Student: How does a binder cover a hydrophobic patch ringed by lysines, whose carbon chains can be buried but whose charged tips need water or a partner? That is the problem at this site on a DUF3223 domain-containing protein from Comamonadaceae.

The target sequence is MAKSVTLTKSGRHWNTQTEARAHFSEMLGRYRKGQAVPIGKDHDDLLALLEIYDVSGSKRGCGVASFFLDEDREHEGNTNCFYVRRTDGSSEDFSVHKAAIFVSKLQSKK

The starting design, an 80-residue helical minibinder, is SNEEGEEDNEEMIRVLMSYVQFARRMIRRGNLDDAEELLEALRDIAEDLNEESPDPMYERVLREIREALREAERAKRERQ

Backbone model:
């Protein structure tokens, strides 16, 4: 049975997991390599997703300054992924595909 | 993509274990019903992921989840 997905912190709701995953896939397509995600709805959605996915805080590190899109250099042949820019200038990859899958599964069990 | 999921099992396992540790903190704080609900969800997630991309590390995650569930159940009985 398809289950709804909700990111309460950004005020997002989808009736199905497929719609939630499509949302982040479409978001990836809105940016070019090296482009920062401006403060706004995409930023809020990424932060809300990350806060659920990164429960230990290891991807957020010292704190989130912004998100940006760039080439996924750690995996073969992938074109792009989002990165977290931390407040100290460091960065870490953030796979919205993996995060959307995990969060969707987590919420479907509740 | 699902093809990348096999290469990504390490990250998913790390996320799952982080959530198990979060649930254990909930148990220590006395949030027992919420911790059990979370752990049952994590168990089902780990089983689903292991079926989709088999990895012996998911069995280790499942063992940790079962141990945490027993801890929560024992704590509930002691408070009643």
């Amino acid at each position: 049975m398809a289950k709804s997905v909700t990111l309460t912190k950004s005020g997002r709701h989808w009736n199905t997991q497929t719609e939630a995953r499509a949302h982040f896939s479409e978001m990836l397509g809105r940016y070019r390599k090296g482009q920062a995600v401006p403060i706004g709805k995409d930023h809020d959605d990424l932060l809300a997703l990350l806060e659920i996915y990164d429960v230990s805080g290891s991807k957020r590190g010292c704190g989130v300054a912004s998100f940006f899109l760039d080439e996924d250099r750690e995996h073969e042949g992938n074109t792009n992924c989002f990165y977290v820019r931390r407040t100290d200038g460091s960065s870490e990859d953030f796979s919205v595909h993996k995060a959307a899958i995990f969060v969707s599964k987590l919420q479907s069990k509740k | 993509s699902n093809e990348e999921g096999e290469e990504d099992n390490e990250e998913m396992i790390r996320v799952l274990m982080s959530y198990v540790q979060f649930a254990r903190r909930m148990i220590r704080r006395g949030n027992l019903d919420d911790a059990e609900e979370l752990l049952e969800a994590l168990r089902d997630i780990a089983e689903d992921l292991n079926e989709e991309s088999p990895d012996p590390m998911y069995e280790r995650v499942l063992r940790e989840i079962r141990e945490a569930l027993r801890e929560a159940e024992r704590a509930k009985r002691e408070r009643q």

Tutor: Every structure and outcome here is computed rather than measured, so the effects are plausible but unverified. At the start, the binder's first helix lies against target Y53, V55, K98 and F102, while its second meets F102, K105, L106 and K109. Each trial is compared with the parent sequence, meaning the best design so far.

Student: Does E11->W leave binding intact?

Tutor: No, it is predicted to impair binding severely. Binder E11, in the first helix, hydrogen-bonds to target Y53 and forms salt bridges with K59 and K98. Tryptophan rests against those same residues but loses the polar bonds, and packing apparently cannot compensate.

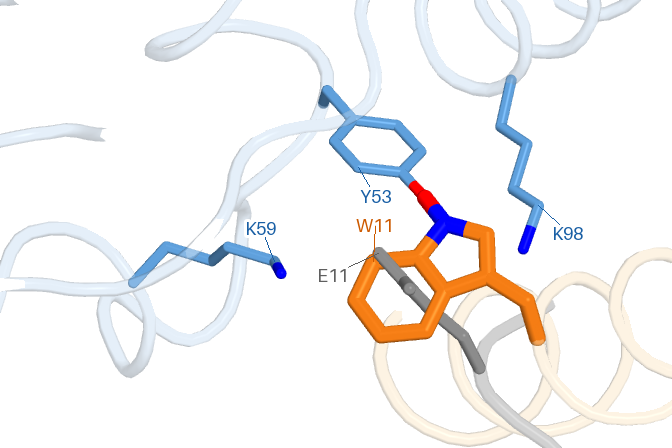
Binder E11->W, with the old side chain in gray, the new one in orange, and target Y53, K59 and K98 in blue. Each close-up shows one of several predicted models, with close polar atoms joined by dashes; the discussion ignores those that don't recur across predictions.

Student: How would V15->A + E52->R change the interaction with the target?

Tutor: It would be expected to weaken it greatly. In the first helix, alanine keeps valine's contact with target F102 but loses Y53. In the second, arginine puts a positive charge beside target K105, where glutamate makes a salt bridge. Binder F22 also leaves target V55. Either replacement could be responsible.

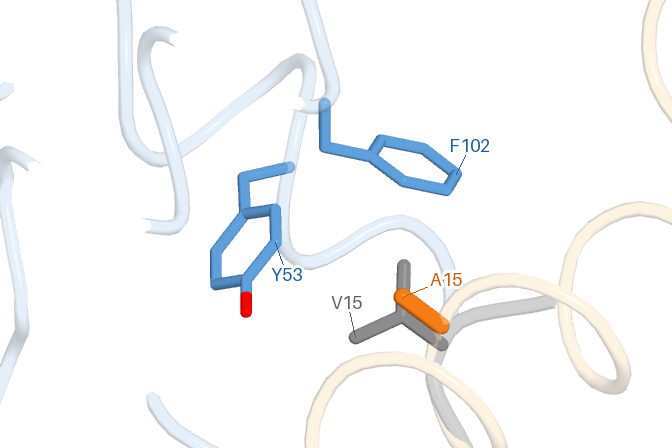
Binder V15->A beside target Y53 and F102.

Student: Does the S18->M variant retain, exceed or fall short of the parent sequence's binding?

Tutor: It falls short in the prediction. Binder S18, in the first helix, only grazes target V55 and S56. Methionine packs against both, but binder F22 loses V55, so the longer side chain may be displacing a useful neighbor.

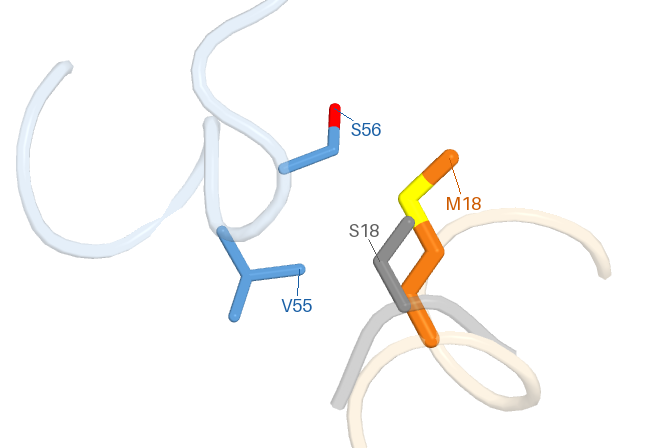
Binder S18->M beside target V55 and S56.

Student: Is M12->L + L49->R harmful or helpful?

Tutor: Harmful, the model suggests. Leucine at position 12 in the first helix keeps target F102 but loses K98. In the second helix, L49 lies against target K105, whereas arginine finds no lasting partner. Both replacements give up packing, and their effects cannot be separated.

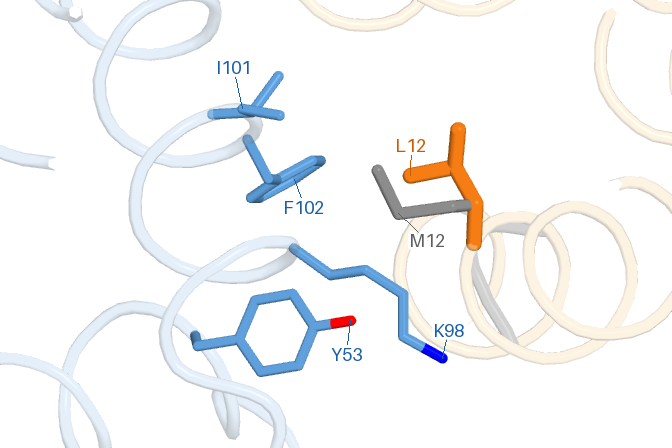
Binder M12->L with target Y53, K98, I101 and F102.

Student: Does D48->E leave binding intact?

Tutor: Yes, and it improves predicted binding, so E48 enters the parent sequence. Either acid at this second-helix position forms salt bridges with target K105 and K109. Glutamate's extra methylene may let it reach them more comfortably, though the unchanged partners alone don't explain the gain.

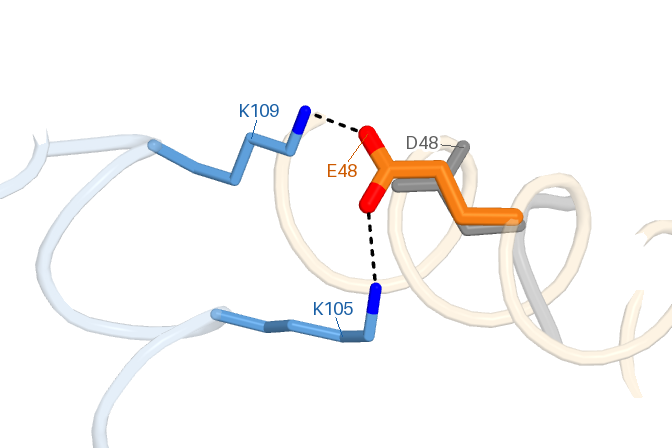
Binder D48->E with target K105 and K109.

Student: How would L49->H change the interaction?

Tutor: It would weaken it sharply, by the model's account. The more polar histidine hardly reaches target K105. Binder E48 picks up packing there, but binder M12, L16 and D44 lose theirs on target K98, F102 and K109, respectively. A poor fit here seems to unsettle both helices.

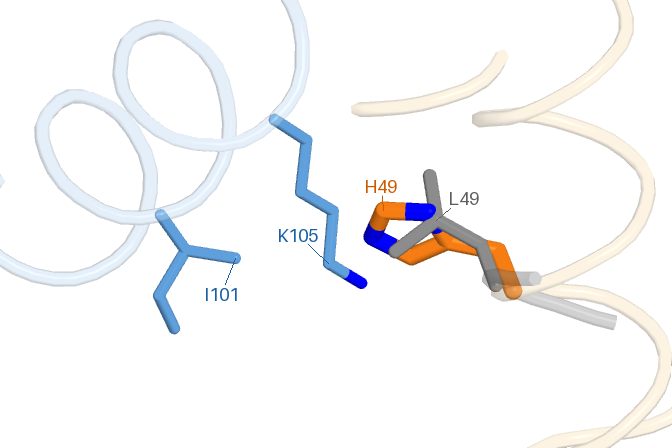
Binder L49->H near target I101 and K105.

Student: Does L16->A + E37->K retain, exceed or fall short of the parent sequence's binding?

Tutor: It exceeds it in the prediction, and both replacements join E48 in the parent sequence. Alanine in the first helix only brushes target F102, which leucine packs against. Lysine in the second gives up glutamate's faint contact with target K110. Binder E7 also ceases to sit near target E74, possibly easing repulsion. These contacts don't clearly explain the gain, and neither replacement can be credited alone.

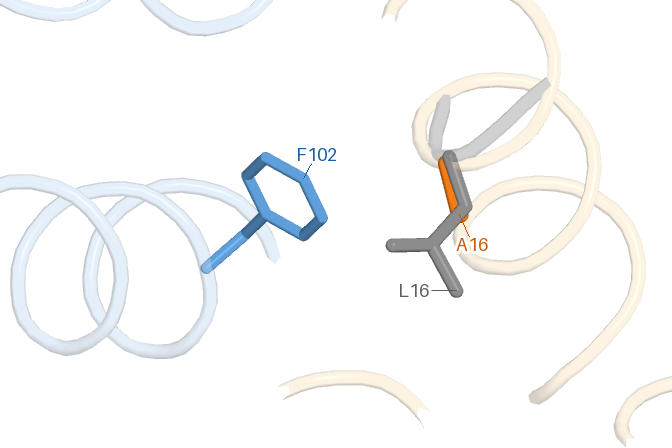
Binder L16->A beside target F102.

Student: Is L49->F harmful or helpful?

Tutor: Very harmful to predicted binding. Phenylalanine settles against target I101 instead of K105, and binder M12 loses the contact it has with I101 in the parent sequence. The ring may be too bulky for this spot.

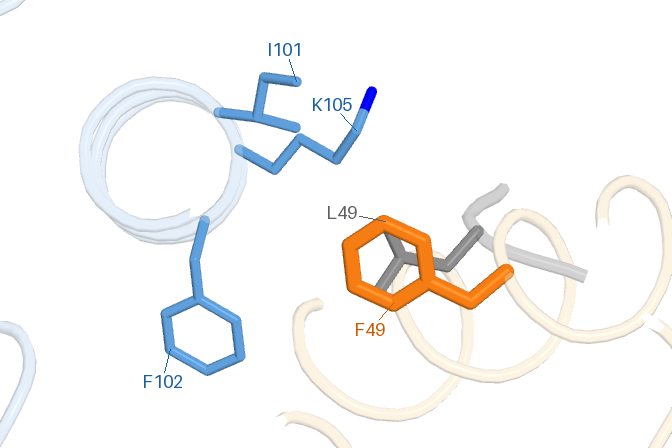
Binder L49->F with target I101, F102 and K105.

Student: Does E3->R leave binding intact?

Tutor: Yes, predicted binding is essentially untouched. Position 3 lies in the binder's opening loop, where neither side chain holds on to the target. The parent sequence keeps E3.

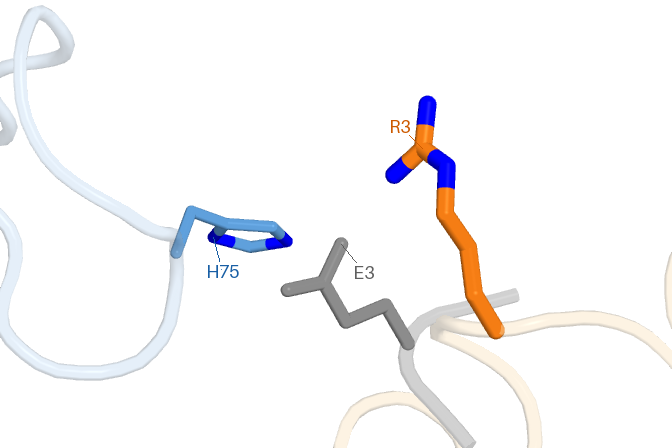
Binder E3->R with target H75.

Student: How would E7->I change the interaction?

Tutor: It likely wouldn't change it, according to the model. Glutamate and isoleucine alike only skim target K98 from the first helix, so the added hydrophobic surface probably has little to cover. E7 stays.

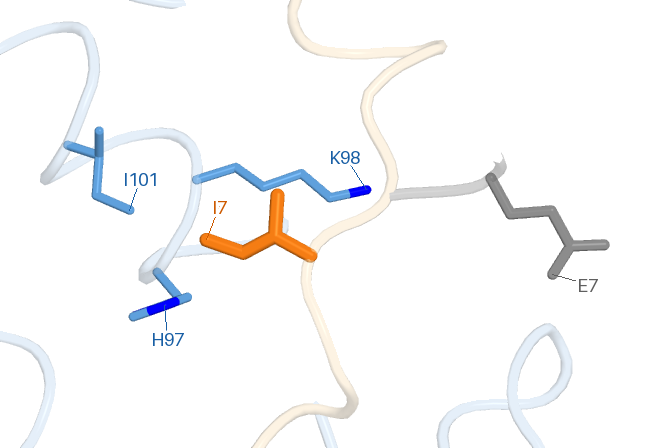
Binder E7->I, with the old binder laid onto the new pose, near target H97, K98 and I101.

Student: Does E4->D + L49->F retain, exceed or fall short of the parent sequence's binding?

Tutor: It is predicted to fall far short. Neither acid at loop position 4 has a steady partner on the target. Phenylalanine trades target K105 for I101 and F102. Since L49->F does so poorly alone, it is the likelier cause.

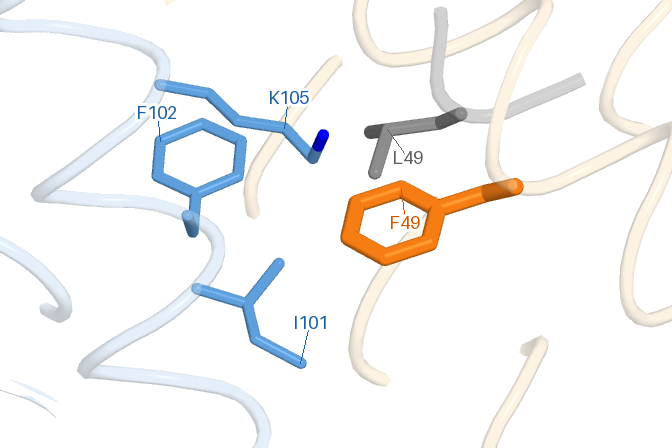
Binder L49->F, from the pair with E4->D, beside target I101, F102 and K105.

Student: Is E48->A harmful or helpful?

Tutor: Strongly harmful, as modelled. Alanine loses the salt bridges to target K105 and K109 and scarcely touches K105. Binder E7 also returns to the vicinity of target E74. Together with the aspartate comparison, this suggests that position 48 benefits from both negative charge and reach.

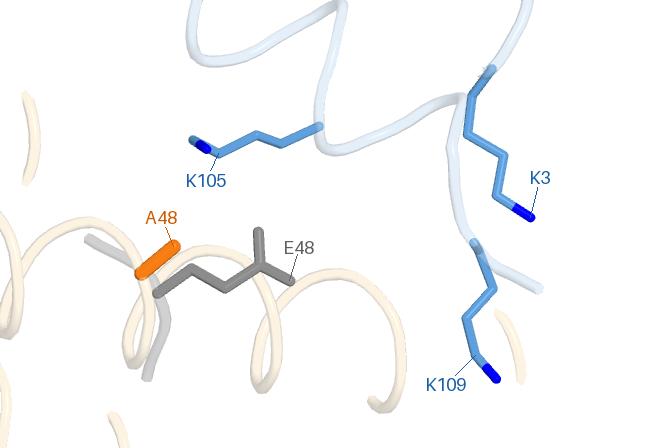
Binder E48->A with target K3, K105 and K109.

Student: Does S18->A + L49->F leave binding intact?

Tutor: No, it greatly impairs predicted binding. Alanine, like serine, only grazes target V55 and S56. Phenylalanine now contacts target I101, F102 and K105, and binder D44 gains a salt bridge to target K109, yet binder M12 again loses I101. The ring is the likelier culprit, and added contacts need not mean a better fit.

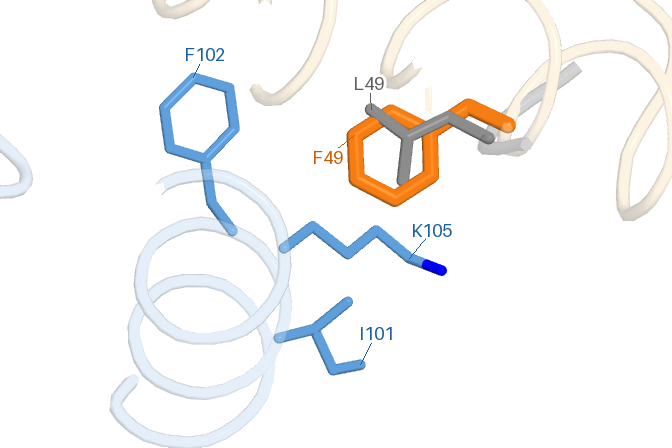
Binder L49->F, from the pair with S18->A, beside target I101, F102 and K105.

Student: How would E4->D + D55->S change the interaction?

Tutor: It would be expected to weaken it. Both positions lie in binder loops and make no lasting contact with the target before or after, so the contacts leave this result unexplained.

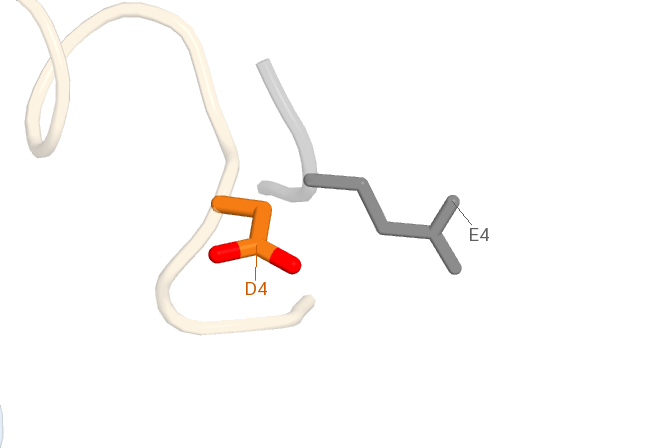
Binder E4->D, with no target residue close enough to be drawn.

Student: Does M12->I + L49->I retain, exceed or fall short of the parent sequence's binding?

Tutor: It falls far short in the model. Binder M12 spans target K98, I101 and F102, whereas isoleucine reaches only F102. At position 49, isoleucine still meets target K105. Lost reach at 12 is a plausible cause, but branching near the backbone could suit either helical position poorly.

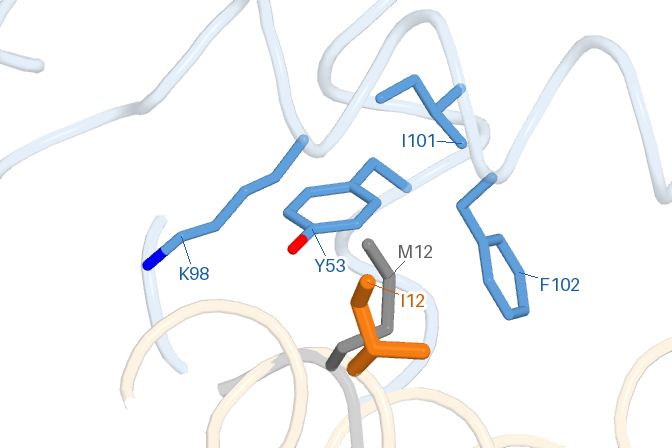
Binder M12->I with target Y53, K98, I101 and F102.

Student: Is E71->V harmful or helpful?

Tutor: Neither, going by the prediction. Position 71 is in the binder's third helix, and neither side chain engages the target steadily. The parent sequence is unchanged.

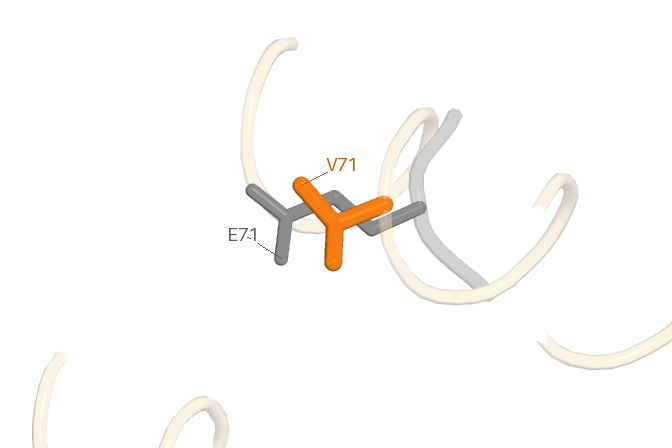
Binder E71->V, with no target residue near enough to appear.

Student: Does L49->M leave binding intact?

Tutor: No, it impairs predicted binding. Methionine lies against target K105 just as leucine does, so that contact doesn't explain the difference. Leucine may simply fill the space better, with less flexibility to lose on binding.

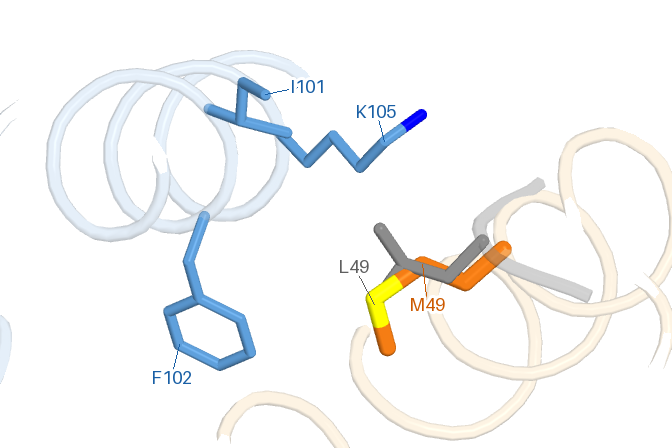
Binder L49->M with target I101, F102 and K105.

Student: Which design comes out best overall?

Tutor: The one carrying L16->A + E37->K + D48->E. It is predicted to be far better than the start, and its interface is modelled with confidence.

Its sequence is SNEEGEEDNEEMIRVAMSYVQFARRMIRRGNLDDAEKLLEALRDIAEELNEESPDPMYERVLREIREALREAERAKRERQ

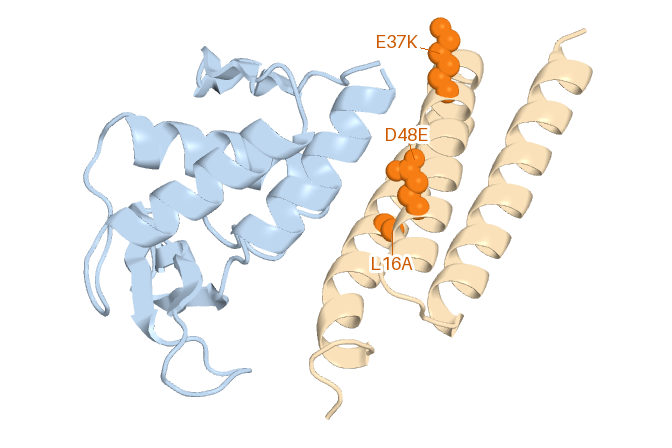
The whole final complex, with the target in pale blue, the binder in pale orange, and the side chains that differ from the start as orange spheres.

Student: What does this target want from a binder?

Tutor: The predictions favor a closely fitted hydrophobic center flanked by glutamates. Binder E11 pairs with target Y53 and K59, and binder E48 with target K105 and K109. Binder E52 also pairs with K105, though its own contribution is not isolated.

In the center, they favor keeping the long M12 across target K98, I101 and F102, and V15 against target Y53 and F102, although both judgments rest on paired replacements. The case for leucine at 49, against target K105, is firmer, since histidine, phenylalanine and methionine each do worse alone. Binder Y19 hydrogen-bonds to the backbone of target I52 and, with binder F22 and I45, covers target V55, F102 and L106, but no trial varies these positions. A16 and K37 are favored as a pair.

The predictions argue against removing the glutamates that meet the lysines, placing positive charge beside target K105, or adding bulk at binder positions 18 and 49. Single replacements at binder positions 3, 7 and 71 offer no clear predicted gain, and even loop replacements with no target contact can carry a cost.